The target is a TonB C-terminal domain-containing protein from Halorhodospira.

Target sequence: MDQEREAQRQQQLDDERQRLQQERQQAEEQQRLEGLQNRYMRAIADSVESSWSRPRGTPEGLEAVIRVSFTRDGTVRRVEVVDGSGDSGFDRSVEQAVHRASPVPFPDSDEAALQQRMSTITFRFAPDRS

Starting nanobody, numbered sequentially along the chain: QVQLVESGGGLVQAGGSLRLSCAASGSIFRTNDMGWYRQAPGKQRDFLAVITIGGSTSYADSVKGRFTISRDNAKNTAYLQMNSLKVEDTAVYYCAATLGSRRFWLYWGQGTQVTVSS

A model of the two together, with the target as the first chain:
Amino acid sequence: MDQEREAQRQQQLDDERQRLQQERQQAEEQQRLEGLQNRYMRAIADSVESSWSRPRGTPEGLEAVIRVSFTRDGTVRRVEVVDGSGDSGFDRSVEQAVHRASPVPFPDSDEAALQQRMSTITFRFAPDRS
Amino acid sequence: QVQLVESGGGLVQAGGSLRLSCAASGSIFRTNDMGWYRQAPGKQRDFLAVITIGGSTSYADSVKGRFTISRDNAKNTAYLQMNSLKVEDTAVYYCAATLGSRRFWLYWGQGTQVTVSS
Repeated sequence: MDQEREAQRQQQLDDERQRLQQERQQAEEQQRLEGLQNRYMRAIADSVESSWSRPRGTPEGLEAVIRVSFTRDGTVRRVEVVDGSGDSGFDRSVEQAVHRASPVPFPDSDEAALQQRMSTITFRFAPDRS
Repeated sequence: QVQLVESGGGLVQAGGSLRLSCAASGSIFRTNDMGWYRQAPGKQRDFLAVITIGGSTSYADSVKGRFTISRDNAKNTAYLQMNSLKVEDTAVYYCAATLGSRRFWLYWGQGTQVTVSS
């Protein structure tokens, strides 16, 4: 009776310890991946912005939402205007900037899970906001 | 995997109030300005409000005085308090994050529906 209760308590403590350890490891890995993704997303944004040329005669304040897919080496595969600005010249200029930025900084094969997460990104470009 | 999650949308009568929440991961929240957009059917996504990492706020003219953006850094959550709601405020509301530049918004939520009835 007492020996059997002690064994059950020991098993419950071991199970709880393993569960907490797994949860901590998963949380740490998730934070690492999110931090790394944030750095690549910043680098991609900088590359696209650096490649963008303002078209002549477009109004100020235009914005567009763009979806971009990539190959595993950061080569732009497809660019889609998800939500256009209302000005085709502006929208085309953003698409051209994305193509000019190709290949973008991108996770290599050491980070295959992150490559998959970043295979498609969606962003809003609003060059006239400070 | 979704990195920003909106909640708090729903049906409300005109003149009413709603509070929207945007939960973000700590790495996104701590390194980004947070903002709210909305999109009515057939229209472009409209900017509503932004709150910087340091707590400074800016609003679109159409919502100034009625809407308030805030952030709770301990909870990694941004809020949009919407008062004096109008039928014209009916839209899908999106939370967004920017990488230190209001010119480039890279993280978006899935959206939450707000419907204002007369």

All structures here are modelled rather than measured, so every effect on binding is a prediction.

## Round 1: Y107G

Y107G removes an aromatic side chain from CDR3 of the starting nanobody, which has no reliable pose from which to read contacts. The substitution is expected to hurt binding, and the starting design remains the baseline. The variant also lacks a settled pose, so no contact explains the decline.

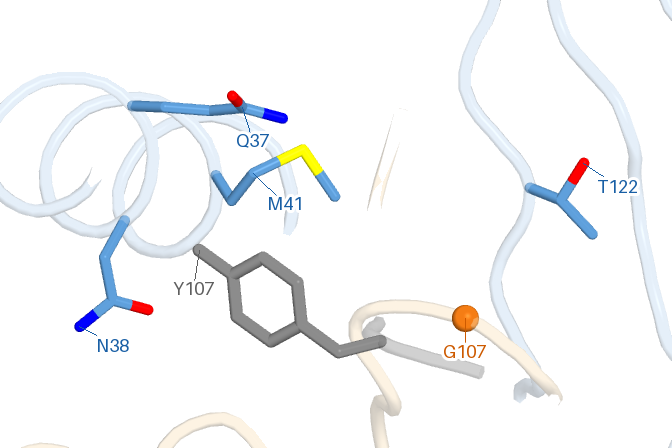
Y107G beside target N38, M41 and T122, with the old side chain in gray, the new one in orange and target residues in blue. Only one of the repeated predictions is pictured each time, with dashes for its possible hydrogen bonds; a bond that most other predictions lack is treated as absent in the text.

## Round 2: L99V

L99V shortens a hydrophobic CDR3 side chain whose partners on the target are still undefined. This is expected to help, and the variant becomes the baseline. The nanobody now takes a definite position, with its V99 against target R42. Compact, beta-branched valine may fit this helical surface more easily than leucine, or may restrict the loop to a suitable shape.

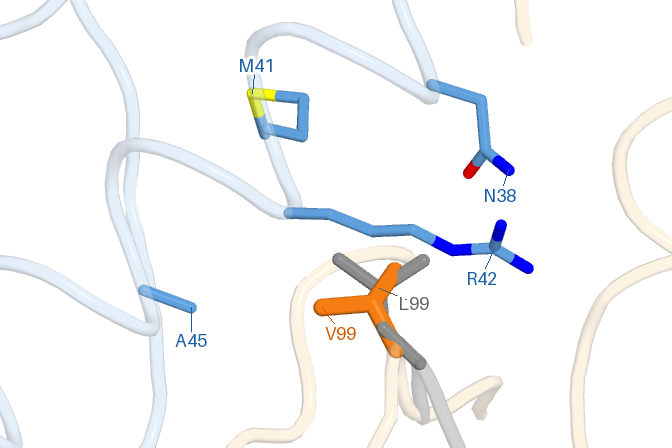
L99V with target N38, M41, R42 and A45.

## Round 3: R102N/L106A

Both substitutions reduce CDR3 side chains. Binder R102 lies against target R129 and S130 and hydrogen bonds to the S130 backbone, while binder L106 rests on target M41 and F123. The pair is expected to help greatly and is carried forward.

N102 only grazes target A126, R129 and S130, and A106 is similarly light on M41, T122 and F123, but binder V99 gains contact with target M41. Less bulk may let the loop sit closer, and removing a positive charge beside target R129 may ease repulsion. This round cannot separate the two effects.

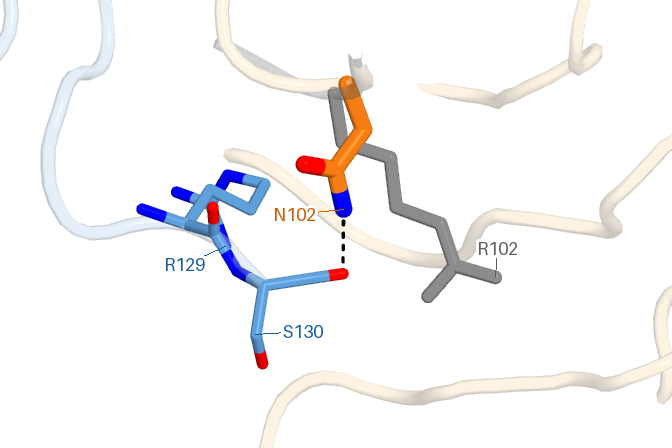
R102N with target R129 and S130.

## Round 4: R103Q/F104Y

R103Q neutralizes a CDR3 residue that forms a salt bridge with target E49 and hydrogen bonds to the backbone of A126 and P127. F104Y adds a hydroxyl to a ring seated among target A45, V48, E49, F123 and F125. Together they are expected to hurt severely, and neither is kept. The variant has no dependable pose. Burying a hydroxyl in a largely nonpolar site could be costly, although glutamine may also contribute.

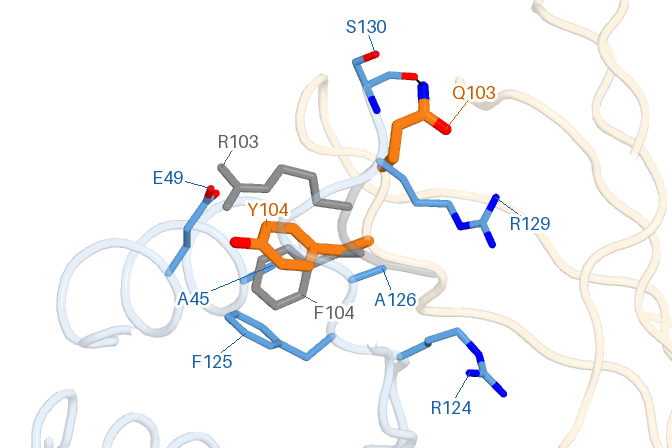
R103Q/F104Y with target A45, E49, F125 and A126.

## Round 5: T52S/N102S

Serine replaces T52 in CDR2, which has no persistent target contact, and N102 in CDR3, which skims target A126, R129 and S130. The combination, expected to help, becomes the baseline.

S52 still has no regular partner, S102 brushes target A45 and E49, and framework Y37 of the binder now meets target E63. That new contact suggests an adjustment in how the nanobody sits, though it cannot be assigned to either serine.

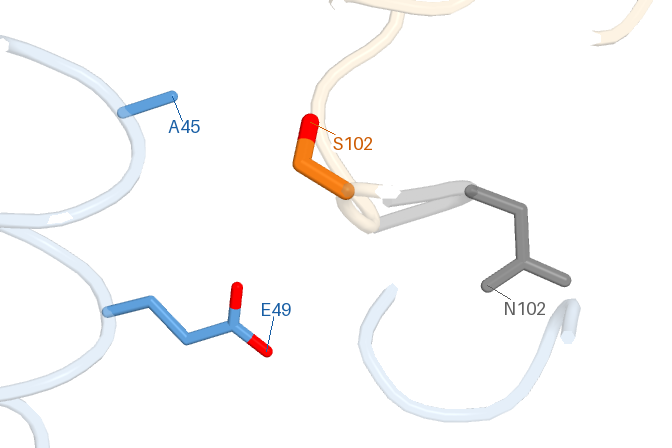
N102S with target A45 and E49, the old binder superimposed on the new pose.

## Round 6: I28T

In CDR1, I28 lies against target E34, and I28T makes it smaller and more polar. The change is expected to hurt considerably, so isoleucine stays. T28 holds no lasting contact, and binder Y37 leaves target E63, although binder S101 gains a hydrogen bond to target E49. Isoleucine probably supports this edge of the interface by covering the glutamate's methylene groups.

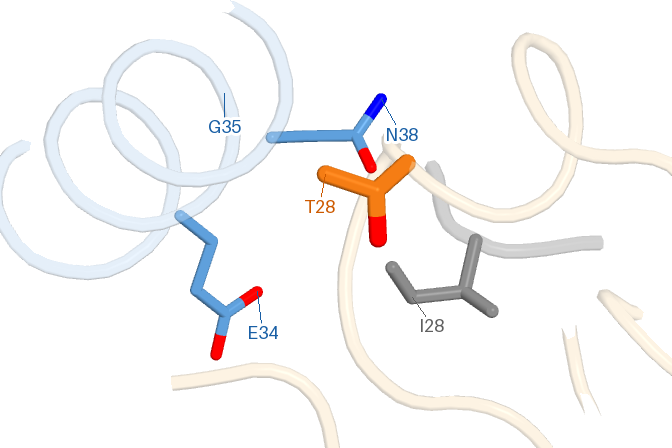
I28T with target E34, G35 and N38.

## Round 7: G100P

G100P places a rigid ring at a CDR3 glycine that makes only glancing contact with target R42. Proline is expected to hurt binding sharply and is discarded. The nanobody can no longer be placed with confidence. The loop may need backbone angles that proline cannot adopt, or there may be no room for the ring.

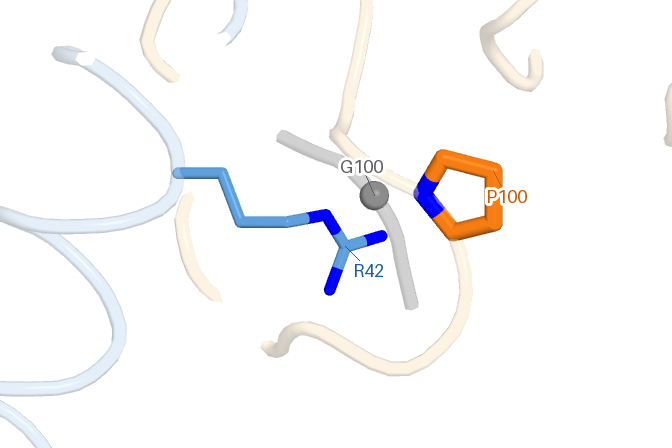
G100P with target R42.

## Round 8: V99G

Binder V99 sits against target M41 and R42, and V99G deletes its side chain. The deletion is expected to hurt greatly, leaving the baseline unchanged. No reliable pose remains. Since leucine also fares worse than valine, the position seems to require nonpolar bulk of a particular size, enough to meet the methionine and the arginine's aliphatic stem without crowding them.

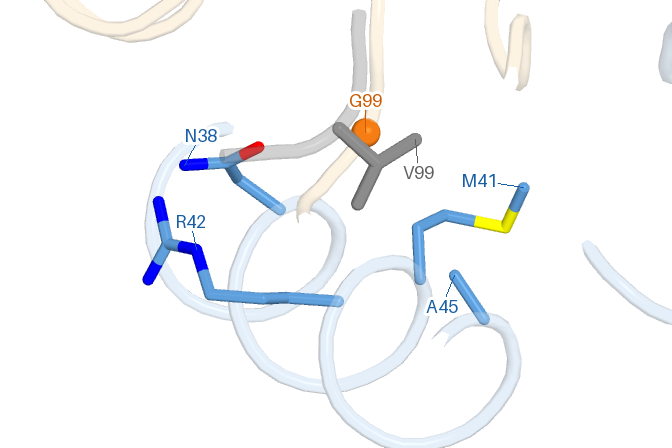
V99G with target N38, M41, R42 and A45.

## Round 9: W105I/A106F

This pair makes CDR3 position 105 aliphatic and position 106 aromatic. Binder W105 shares a backbone hydrogen bond with target R124, and binder A106 lightly touches target M41 and T122. The substitutions are expected to hurt substantially, and both are dropped.

I105 keeps the backbone bond and adds packing against R124, while F106 reaches target M41, A45, I121 and F123. Binder Y37, however, loses its hydrogen bond and packing with target E63. The extra local contact may come at the price of displacing the framework.

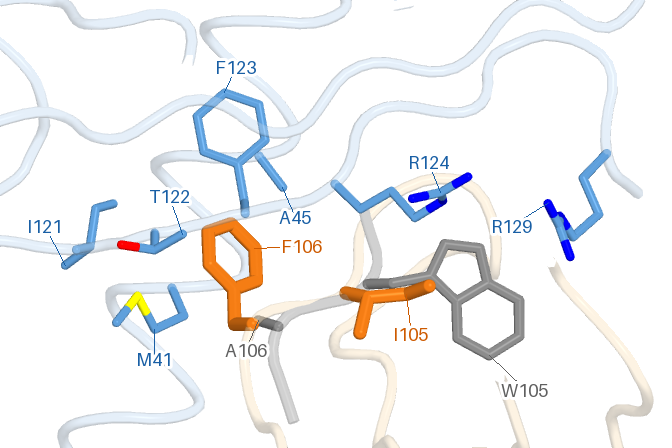
W105I/A106F with target M41, A45, I121, F123 and R124.

## Round 10: A106L

A106L restores the original leucine where the binder's alanine just reaches target M41 and T122. On its own, the reversal is expected to hurt markedly, and alanine is retained.

Leucine again packs against target M41 and F123, so fuller contact here does not mean a better design. A small residue probably lets the adjoining loop settle against the target strand. The comparison also suggests that L106A contributes to the gain in round 3.

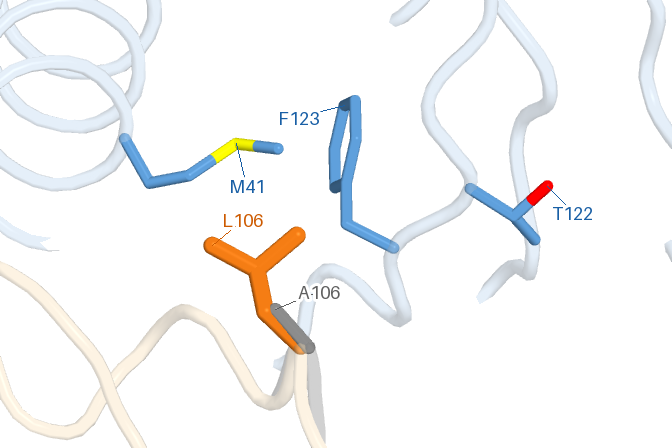
A106L with target M41, T122 and F123.

## Round 11: F104M/W105G

Methionine and glycine replace neighboring CDR3 aromatics. Binder F104 contacts target A45, V48, E49, F123 and F125, and the W105 backbone pairs with that of target R124. Losing both aromatics is expected to hurt severely, and the baseline stands.

The variant finds no well-defined pose. Flexible methionine may fill the site between helix and strand less well, and glycine may loosen the paired backbone, but their shares are unresolved.

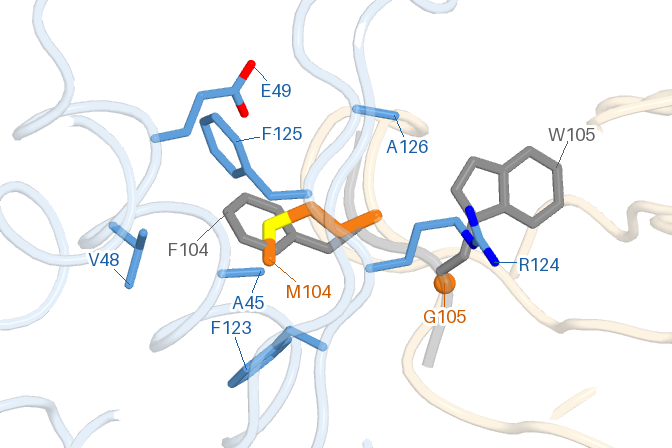
F104M/W105G with target A45, V48, F123, R124 and F125.

## Round 12: V99D/G100D

Aspartates replace binder V99, which rests on target M41 and R42, and binder G100, which grazes R42. They are expected to hurt greatly and are not adopted. The binding orientation becomes uncertain. Although the arginine offers an opposite charge, any attraction is probably outweighed by lost nonpolar packing, the cost of burying carboxylates, or the loss of glycine's flexibility.

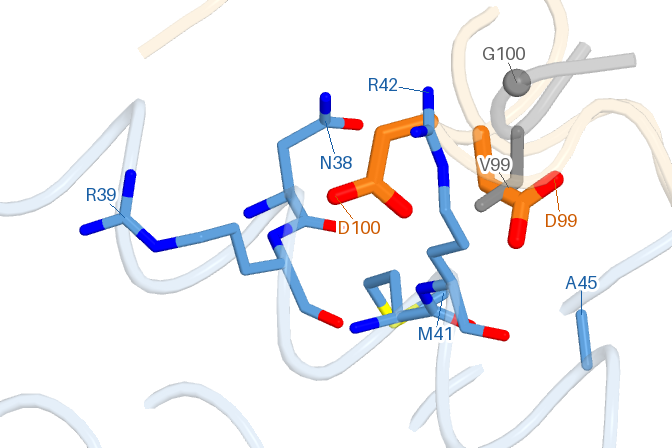
V99D/G100D with target R39, M41 and R42, the variant superimposed on the earlier design's pose.

## Round 13: Y107M

Binder Y107 now hydrogen bonds to target N38, and Y107M exchanges its phenol for a flexible thioether. The exchange is expected to hurt considerably, so tyrosine remains. The variant cannot be positioned reliably. With glycine also unfavorable here, the hydroxyl, the rigid ring or both appear to matter.

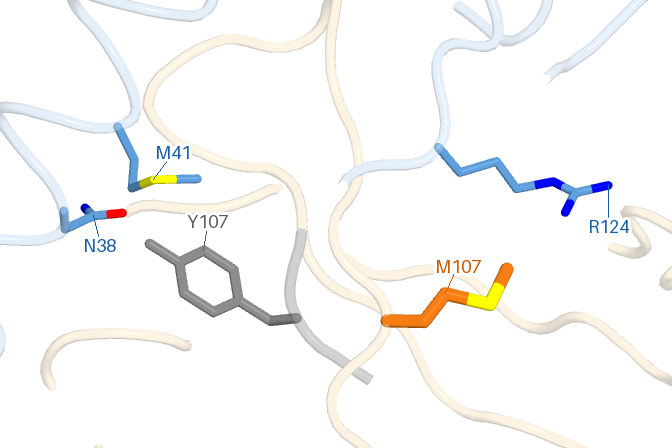
Y107M with target N38, M41 and R124, the variant overlaid on the earlier design's pose.

## Round 14: R103N

R103N puts a short amide in place of the binder arginine that forms a salt bridge with target E49, contacts A126, P127 and S130, and bonds to the backbone of A126 and P127. Asparagine is expected to help and enters the baseline.

N103 hydrogen bonds to target E49, lies against E49, F125, A126 and P127, and preserves the backbone bond to A126. The salt bridge thus appears dispensable, perhaps because a shorter side chain engages the glutamate with less loss of conformational freedom.

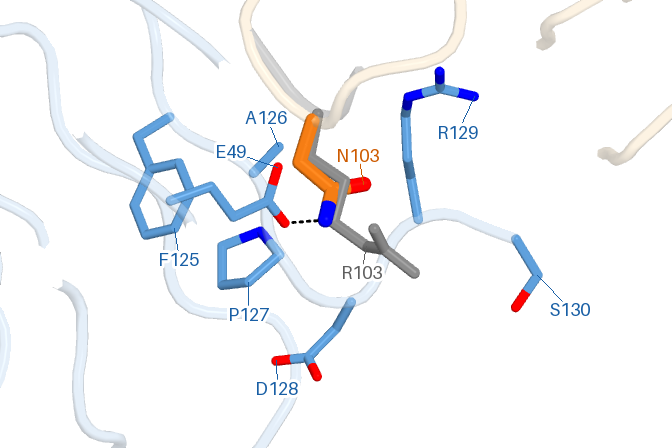
R103N with target E49, F125, A126 and P127.

## Round 15: N103Y/F104L

Tyrosine replaces binder N103, the hydrogen-bond partner of target E49, and leucine replaces binder F104 between the target's helix and strand. Jointly they are expected to hurt sharply, and neither is carried forward.

Y103 reaches target W52 and keeps the backbone bond to A126, but lacks the bond to E49. L104 retains target A45, F123 and F125 while losing V48 and E49. Binder S27 and I28 also part from target E34. Incomplete filling of the phenylalanine site is plausible, though the pair does not isolate it.

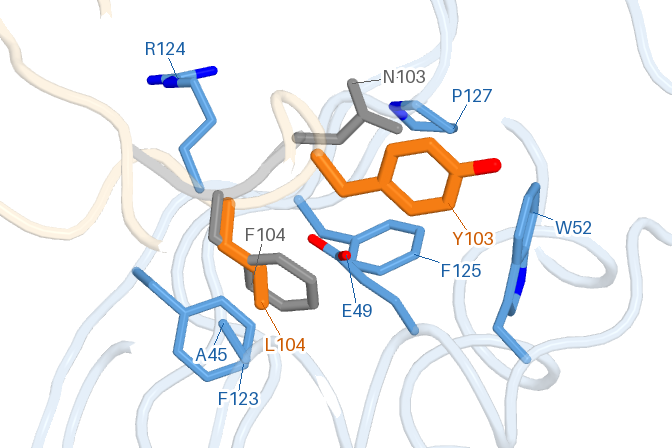
N103Y/F104L with target A45, E49, W52, F123 and F125.

## Round 16: N103W

N103W alone introduces a large aromatic where the binder's asparagine meets target E49, F125, A126 and P127. It is expected neither to help nor to hurt appreciably, and the baseline keeps N103.

Tryptophan retains those partners and the backbone bond to A126, adds target W52, and bonds to E49 through its own backbone. Binder Y107 gains packing on target N38, while binder V99 and F104 lose target A45 and E49, respectively. These changes may offset one another. Tolerance of bulk here makes F104L the likelier cause of the previous round's decline.

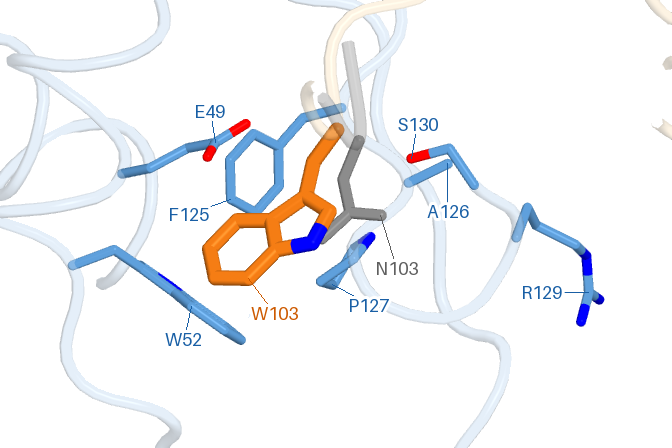
N103W with target E49, W52, F125, A126 and P127.

## Round 17: S102L/A106P

Leucine replaces binder S102, whose backbone now hydrogen bonds to target R129, and proline replaces binder A106, which brushes target M41, T122 and F123. The pair is expected to hurt and is set aside.

L102 rests on target R129 and S130, and P106 on M41. New hydrogen bonds link binder T31, S101 and N103 to target R42, E49 and S130, respectively, but binder I28, Y37 and V99 lose packing on target E34, E63 and A45. Either substitution may shift the nanobody into a poorer overall fit.

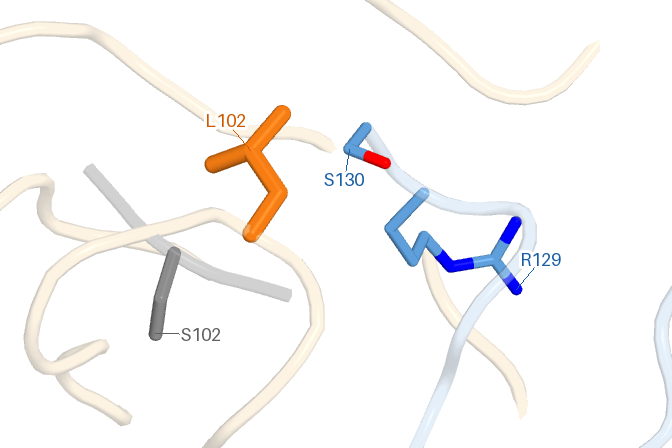
S102L with target R129 and S130, the old binder overlaid on the new pose.

## What the target favors

The best design comes from round 14 and carries T52S/L99V/R102S/R103N/L106A. Relative to the start, these substitutions are together expected to help greatly, and the interface is modelled with confidence.

Final sequence: QVQLVESGGGLVQAGGSLRLSCAASGSIFRTNDMGWYRQAPGKQRDFLAVISIGGSTSYADSVKGRFTISRDNAKNTAYLQMNSLKVEDTAVYYCAATVGSSNFWAYWGQGTQVTVSS

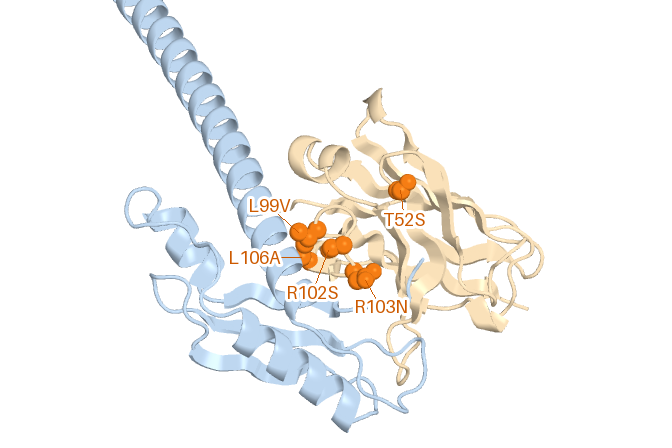
The final complex, with the target in pale blue, the binder in pale orange and side chains that differ from the start as orange spheres.

The predictions favor a CDR3 that fits closely across the target's helix and adjacent strand. Binder F104 supplies an aromatic ring among target A45, V48, F123 and F125, flanked by backbone hydrogen bonds from binder positions 103 and 105 to target A126 and R124. Position 99 favors compact, nonpolar valine against target M41, R42 and A45, position 100 glycine over proline, and position 106 a small alanine. Position 103 is more permissive, with asparagine preferred to arginine and tryptophan about as good as asparagine.

Around this core, the models favor keeping binder I28 against target E34 and binder Y107 bonded to target N38, which also bonds to CDR1 residues T31 and N32. Binder D33 forms a salt bridge with target R129, and framework Y37 engages target E63. The predictions argue against bulk at 106, paired acidic residues at 99 and 100, and replacing F104, although that residue is only ever changed alongside a neighbor. They give little reward for added local contacts when packing elsewhere is lost.